The target is the single-stranded DNA-binding protein of Enterococcus plantarum: MERGSLMNADNLVVLNGRLTKEVDLRYSQNGNAVAKFTVAVSRSRKEQDGSRKADFHNCIAFLKTAEIIADHFIKGSMIGIVGELQDNNYEKDGVKHYNKQIVVDTFGFRESRASSDN

The starting binder is a nanobody of 117 residues: QVQLQESGGGLVQAGGSLRLSCAASGSTSSIRRMGWYRQAPGKQRELVAVIFRRNINYADSVKGRFTISRDNAKNTVYLQMDSLRPEDTAVYYCNAKTSSGLDVLYWGQGTQVTVSS

The predicted pose of the binder on its target:
Amino acid sequence: MERGSLMNADNLVVLNGRLTKEVDLRYSQNGNAVAKFTVAVSRSRKEQDGSRKADFHNCIAFLKTAEIIADHFIKGSMIGIVGELQDNNYEKDGVKHYNKQIVVDTFGFRESRASSDN
Amino acid sequence: QVQLQESGGGLVQAGGSLRLSCAASGSTSSIRRMGWYRQAPGKQRELVAVIFRRNINYADSVKGRFTISRDNAKNTVYLQMDSLRPEDTAVYYCNAKTSSGLDVLYWGQGTQVTVSS
């Protein structure tokens, strides 16, 4: 886990879930990669009809982490994320939007072998 | 172990078009990312367009005017440049990356694009 940066013990997010869509990989003017993606995490509690609600968490990754995630994960892939929660507020057409995102520190594969065996 | 050769540069009038090509040779099966950068005299090299798997990215200054495409069978990436402006004048460099992350980057020699007003 230890890297060129310190994990913030006061702000730690761990997610295990599935990608909801293809990773949105973009590059800055200097060629630095940025990946945005959303992880769906099912709640543990069942609803009255037996279904489970899911929460959708916006994630952002940078540099080599961004490219590795975009290269190895597709829509529906399981992924494990360790990172921190940050504001992602913006204003568009005079309207303020108050959002959160998870800045990825590390990630892990959670996918079992290909389902073609099922 | 990857070699990149750009072609298609030249002199063109403002409003005109050019198509750049970049052919990759050598150990090309490992290429993950290809793209175009440019550097105008006295300026820093900047990203123009990149293609990584199914993701395509453009600099804001060229969106709607430039189109990147890739022919995997020929290991060639193209940059169609339409509605050219004098500020597009630069040396255009092809770039390739053979693995995810910060592994090996390969650069071409560059091709000059000059747009006269």

All structures and effects described here are predictions, and none comes from a binding measurement. Residues are numbered sequentially along each chain, without an antibody numbering scheme.

The site on the target combines helical residues (K64, E67, A70, D71, H72), strand residues (L25 to S28, G31) and neighboring loops. At the start, the binder's R33 and K97 form salt bridges with target E67, while its R32 and R53 pair with D71. Binder V50, F52, N55 and N57 lie along the strand bearing L25 and Y27. Each design is made from, and compared with, the best one so far, called the template.

## Design 1: K97R

Binder K97, in CDR3, forms a salt bridge with target E67. With arginine in its place, predicted affinity is about the same. R97 makes the same bridge, so either positive side chain appears to serve. The template keeps lysine.

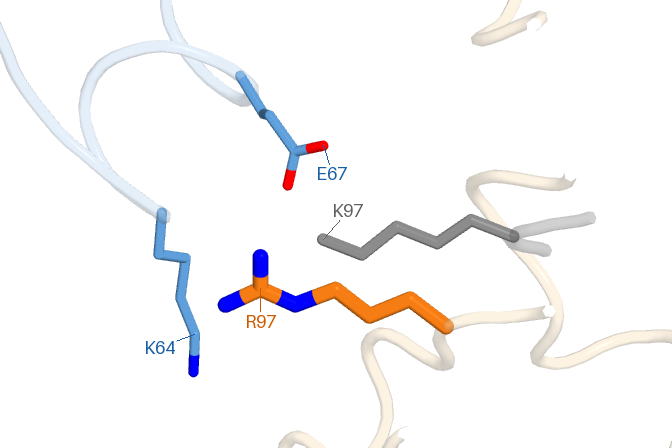
K97R beside target K64 and E67, with the old side chain in gray, the new one in orange and target residues in blue. Here and below, any dashes link polar atoms that lie close in one sampled model; the text goes by what most predictions agree on, which may be fewer bonds.

## Design 2: V50A

The edit shortens V50 in CDR2, which rests against target Y27. It is expected to hurt, and is not kept. The model cannot place this binder with confidence, so its contacts are unknown. Alanine probably offers too little nonpolar surface to support the aromatic ring.

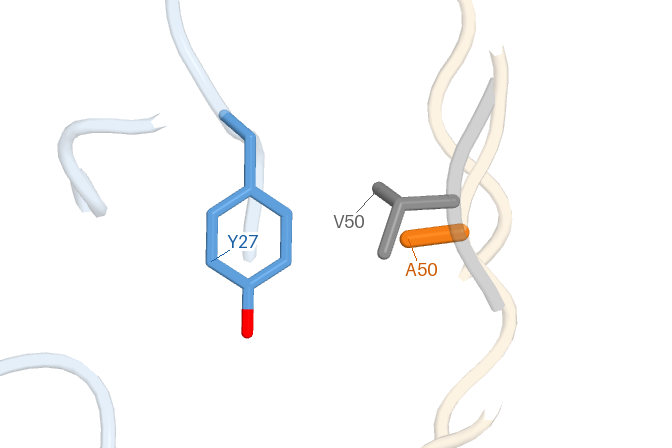
V50A with target Y27.

## Design 3: L102Y

L102, in CDR3, has no consistent contact with the target. Replacing it with tyrosine is predicted to strengthen binding, and this design becomes the template. Y102 has no consistent contact either, so the interface does not explain the gain.

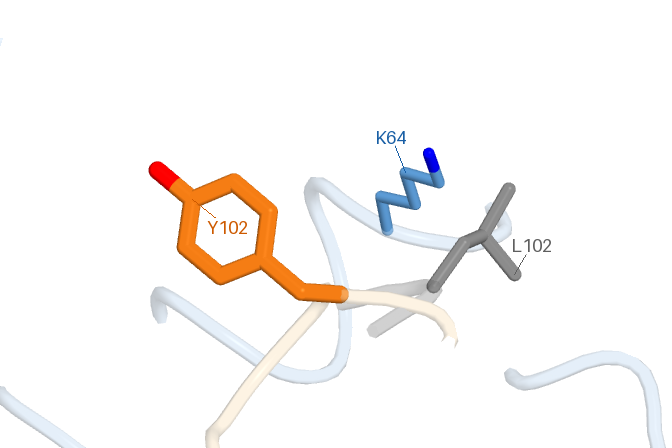
L102Y with target K64.

## Design 4: F52R

In the template, the ring of CDR2 residue F52 lies against target L25 and D71. The arginine variant is less likely to bind, by the model, and is set aside. No reliable binding arrangement emerges. Although acidic residues are near, a long charged side chain may be a poor fit for a position that the ring fills by close packing.

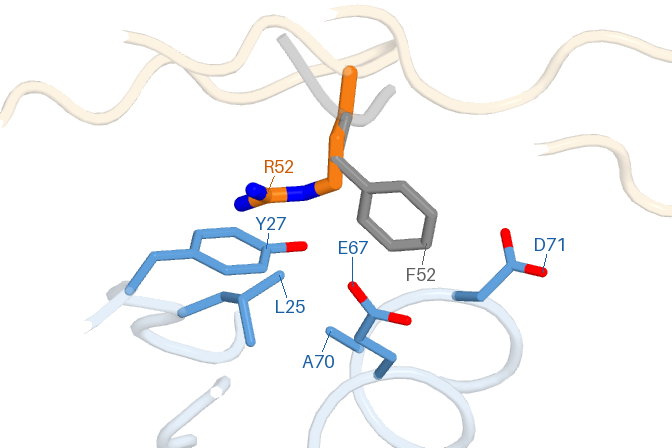
F52R laid onto the earlier design's pose, with target L25, Y27, E67, A70 and D71.

## Design 5: F52L

The same phenylalanine, against target L25 and D71, now becomes leucine. Predicted affinity rises sharply, and F52L joins L102Y in the template.

L52 sits against E67 and D71 on the target helix, and the surrounding contacts shift. Binder R32 now bridges to E67 and leans on K64, despite their shared positive charge. Binder R53 loses its salt bridge to D71, and N57 gives up its contact with R26 and its hydrogen bond to the Y27 backbone. A smaller side chain that is still nonpolar probably lets the binder settle better against the helix.

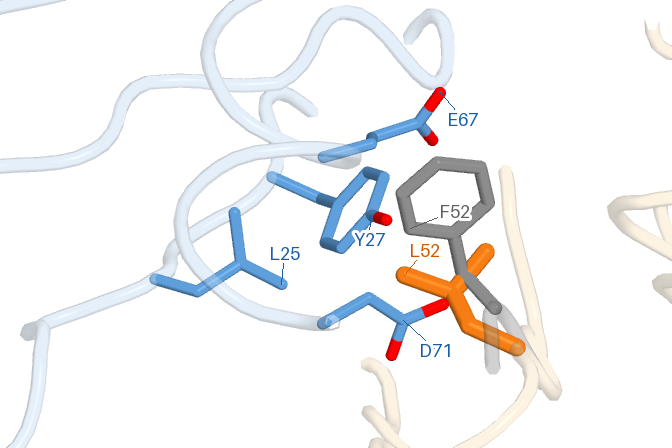
F52L with target L25, Y27, E67 and D71, the old binder laid onto the new pose.

## Design 6: R53E

This edit reverses the charge of CDR2 residue R53, which touches target D71 and forms hydrogen bonds with it that involve the backbone of each. Predicted affinity hardly moves, and the template stands. E53 keeps the bond from its own backbone to D71, while bringing a like charge close to it. The position therefore seems to depend little on positive charge.

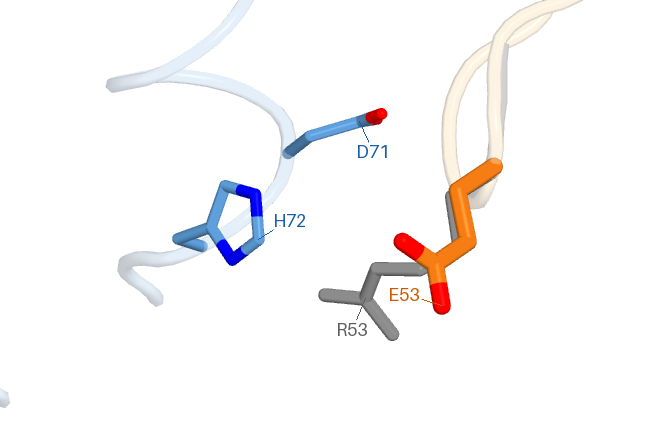
R53E with target D71 and H72.

## Design 7: R32Y

Tyrosine replaces CDR1 residue R32, which bridges to target E67 and lies against K64. The design is about as likely to bind as the template, by the model, and is not adopted. Y32 hydrogen-bonds to E67 and makes close contact with K64, E67 and I68. That contact, with relief from the repulsion near K64, may offset the lost salt bridge.

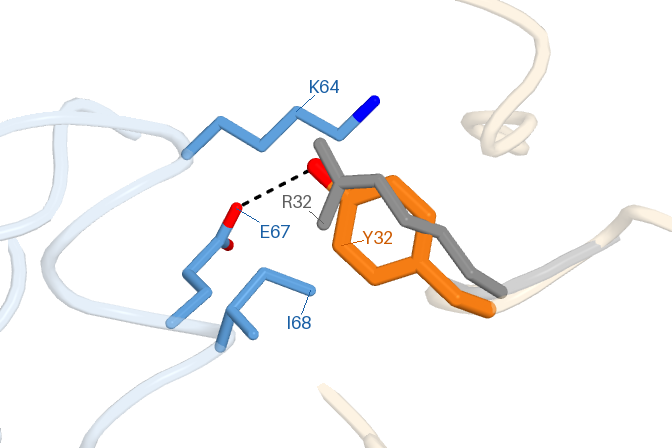
R32Y with target K64, E67 and I68.

## Design 8: R32H

Binder R32, spanning target K64 and E67, is changed to histidine. The edit is predicted to weaken binding, so arginine stays. H32 only grazes E67, and a salt bridge from binder K97 to E67 appears without making up the difference. Histidine is probably too short to engage the helix as arginine and tyrosine do.

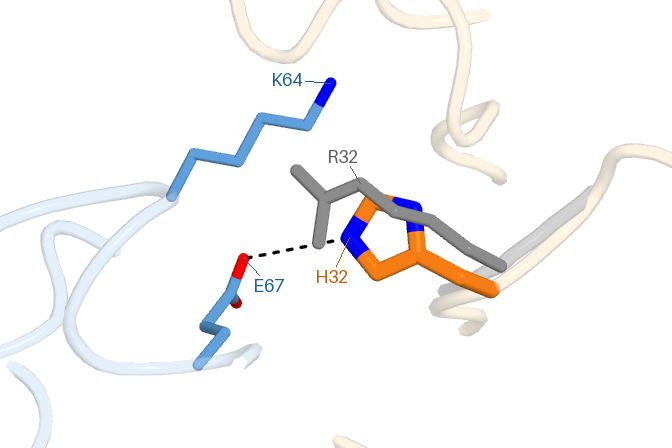
R32H with target K64 and E67.

## Design 9: R54Q

R54 in CDR2 hydrogen-bonds to the backbone of target A70, rests against D71 and bonds to D71 through its own backbone. With glutamine here, predicted affinity falls and the edit is dropped.

Q54 makes only a glancing contact with target E22. Elsewhere, binder R32 leaves K64 and E67 for D71, R53 takes up a bond to the A70 backbone, and N57 meets R26. Arginine likely anchors the loop near the end of the helix, where free backbone carbonyls suit a positive hydrogen-bond donor.

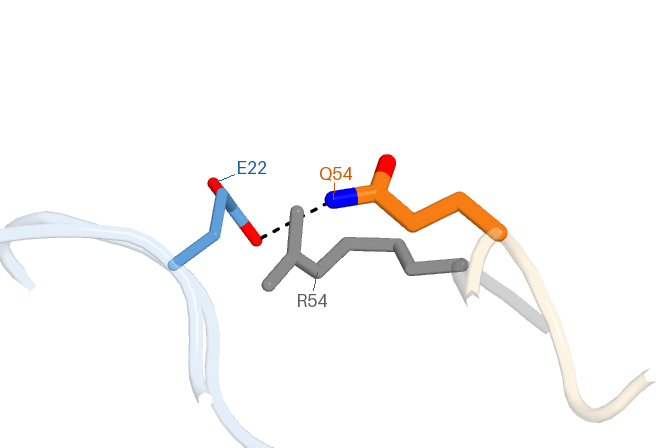
R54Q with target E22, the old binder laid onto the new pose.

## Design 10: R32E

Glutamate is substituted for binder R32, the residue that lies against target K64 and pairs with E67. This is expected to hurt badly, and the template is unchanged. E32 holds no lasting contact with the target. It might in principle pair with K64, but repulsion from E67 and nearby D71 probably dominates, and it is also shorter than arginine or tyrosine.

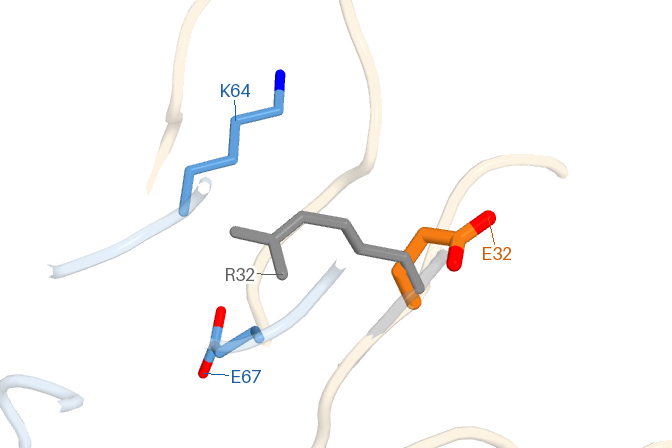
R32E with target K64 and E67.

## Design 11: R33Y

In CDR1, R33 forms a salt bridge with target E67 and a hydrogen bond to the G31 backbone. A tyrosine here makes the design less likely to bind, by the model, and is not retained. Y33 settles against target Y27 and loses both polar interactions. Binder K97 picks up E67 and R53 bonds to H72, but these apparently cannot replace an arginine that links the target's helix and strand.

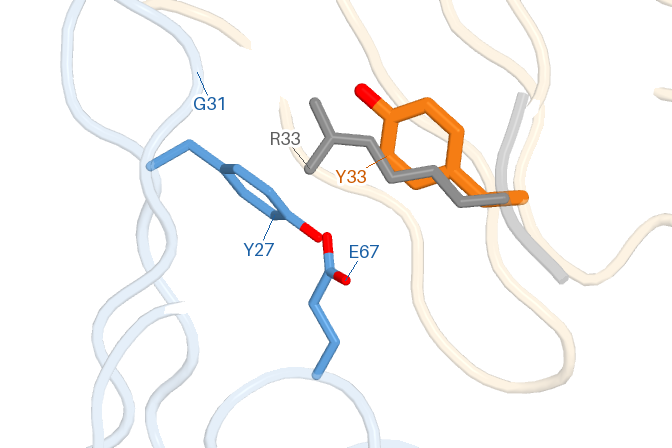
R33Y with target Y27, G31 and E67.

## Design 12: R53G

This edit removes the side chain of binder R53, which rests on and hydrogen-bonds to target D71. Predicted affinity falls, and R53 remains. G53 has little contact with D71, binder R32 moves from K64 and E67 to D71, and K97 bridges to E67. Since glutamate is tolerated here, lost charge is an unlikely cause. Glycine may instead loosen the loop and disturb its backbone bond to D71.

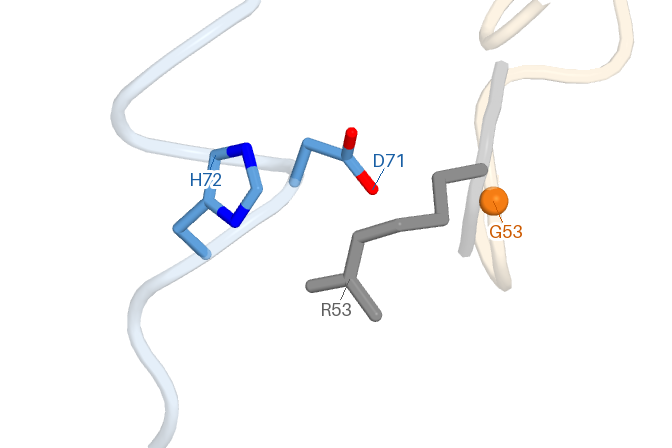
R53G with target D71 and H72.

## Design 13: G101I

G101, in CDR3, only brushes target K64. Isoleucine is expected neither to help nor to hurt, and glycine is retained. I101 is just as marginal a neighbor of K64, which suggests that the added bulk finds no surface to cover.

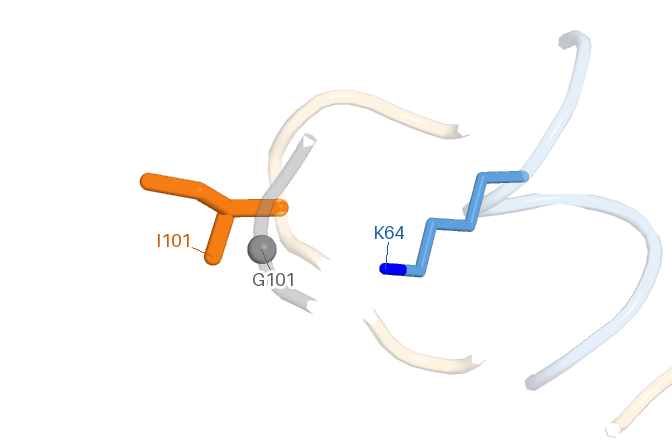
G101I with target K64.

## Design 14: D103E

The edit lengthens CDR3 residue D103, which lies against target K64. Predicted affinity stays level, so the template keeps aspartate. E103 preserves the K64 contact but brings its negative charge near target E67. The extra reach appears to offer no net benefit.

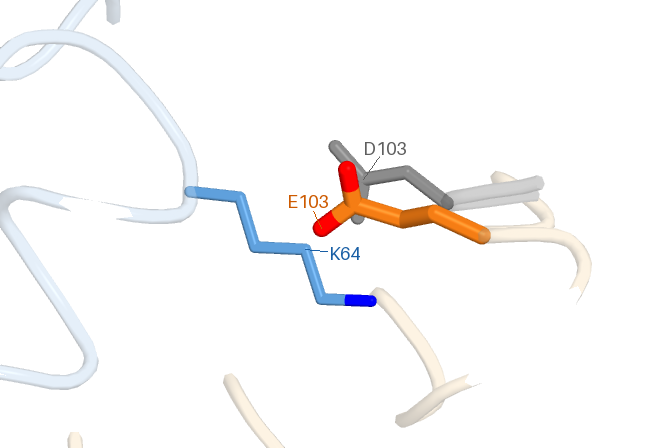
D103E with target K64.

## Design 15: N55R

N55 in CDR2 touches target L25 and A70, and hydrogen-bonds to the A70 backbone and to D71. Arginine at this position is predicted to strengthen binding, and N55R enters the template.

R55 keeps the L25 and A70 contacts, the bond to the A70 backbone and the bond from its own backbone to D71. It also reaches the target loop, forming a salt bridge with E22 and a hydrogen bond to the V23 backbone. Binder R54 gains a bond to the F73 backbone. Length and charge together probably account for the gain, with the nonpolar stem covering L25 as the tip meets E22.

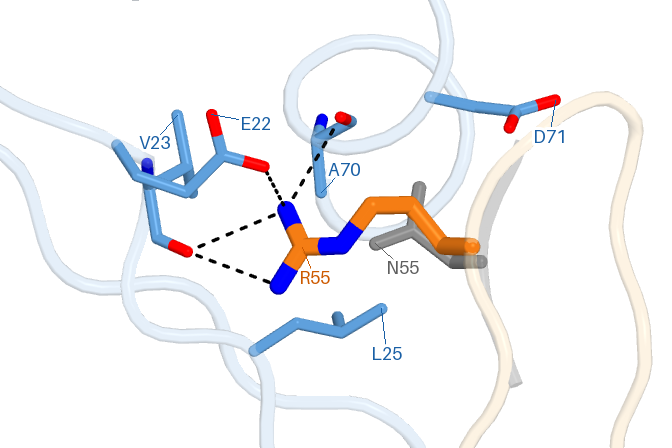
N55R with target E22, V23, L25, A70 and D71.

## Design 16: R55G

Glycine replaces binder R55, which contacts target E22, V23, L25, A70 and D71. Predicted affinity falls steeply, and the edit is discarded. G55 retains only a faint contact with D71. Binder L52 also loses E67 and D71, and R32 no longer rests on K64. R53 regains its bridge to D71, while binder K63 approaches the like-charged target R26. The spread of these changes suggests that residue 55 helps seat the whole loop.

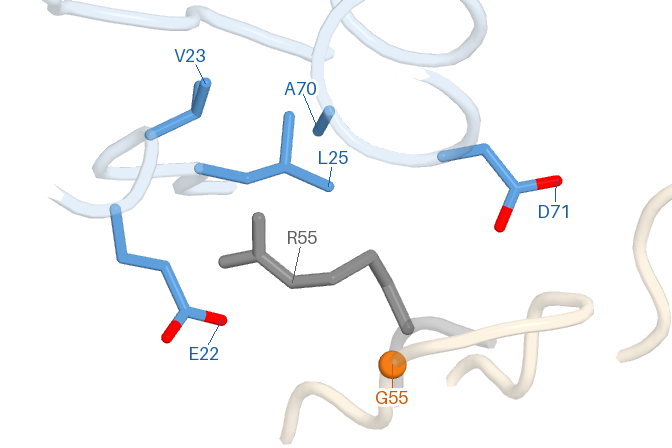
R55G with target E22, V23, L25, A70 and D71.

## Design 17: R55Q

Binder R55, which reaches across target L25 and A70 to E22 and V23, becomes glutamine. The edit is expected to hurt, and arginine is kept. Q55 preserves the L25 and A70 contacts and the hydrogen bonds to A70 and D71, but reaches neither E22 nor V23. This fits a milder loss than with glycine, and points to the charged tip as the source of arginine's advantage.

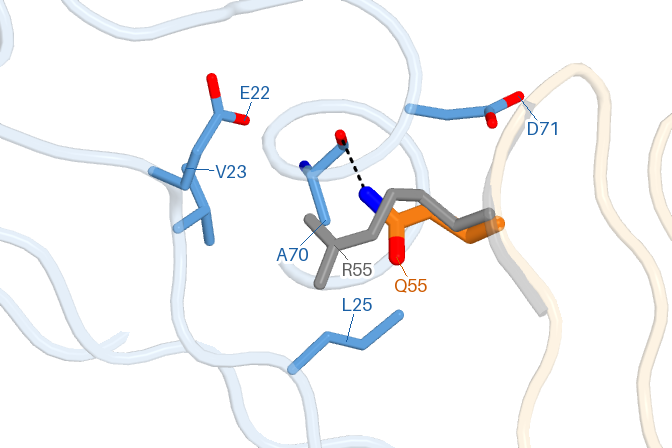
R55Q with target E22, V23, L25, A70 and D71.

## The final binder and what the site favors

The best design overall is design 15, carrying F52L, N55R and L102Y: QVQLQESGGGLVQAGGSLRLSCAASGSTSSIRRMGWYRQAPGKQRELVAVILRRRINYADSVKGRFTISRDNAKNTVYLQMDSLRPEDTAVYYCNAKTSSGYDVLYWGQGTQVTVSS

It is far more likely to bind than the starting nanobody, by the model, and its interface is predicted with confidence.

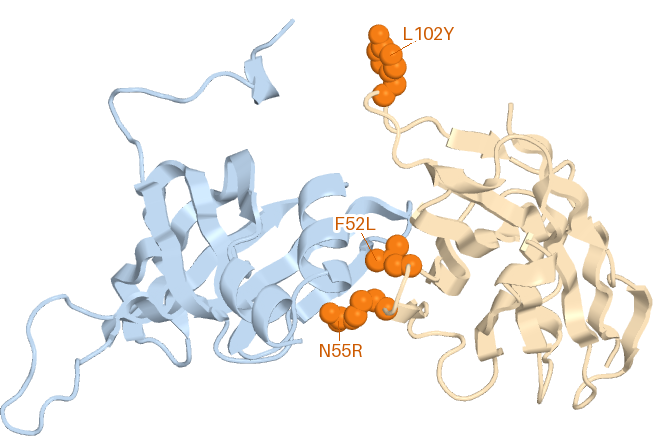
The final complex, with the target in pale blue, the binder in pale orange and the side chains that differ from the start as orange spheres.

The predictions favor a binder whose CDR1 and CDR2 hold the acidic face formed by target E22, E67 and D71. Arginine is preferred at binder positions 54 and 55, where it reaches E22 and backbone atoms around A70, and at 33, where it links E67 to G31. Position 32 calls for a long side chain that can bond to E67, either arginine or tyrosine. Between these polar anchors, the predictions favor moderate nonpolar side chains: leucine at 52 against the helix and valine at 50 against target Y27.

Position 53 accepts either charge, and the edits tried at 97, 101 and 103 make little predicted difference. Tyrosine is favored at 102, for reasons the contacts do not reveal. The edits most clearly disfavored are glutamate at 32 and glycine at 55. Also best avoided are histidine at 32, tyrosine at 33, alanine at 50, arginine at 52, glycine at 53 and glutamine at 54 or 55.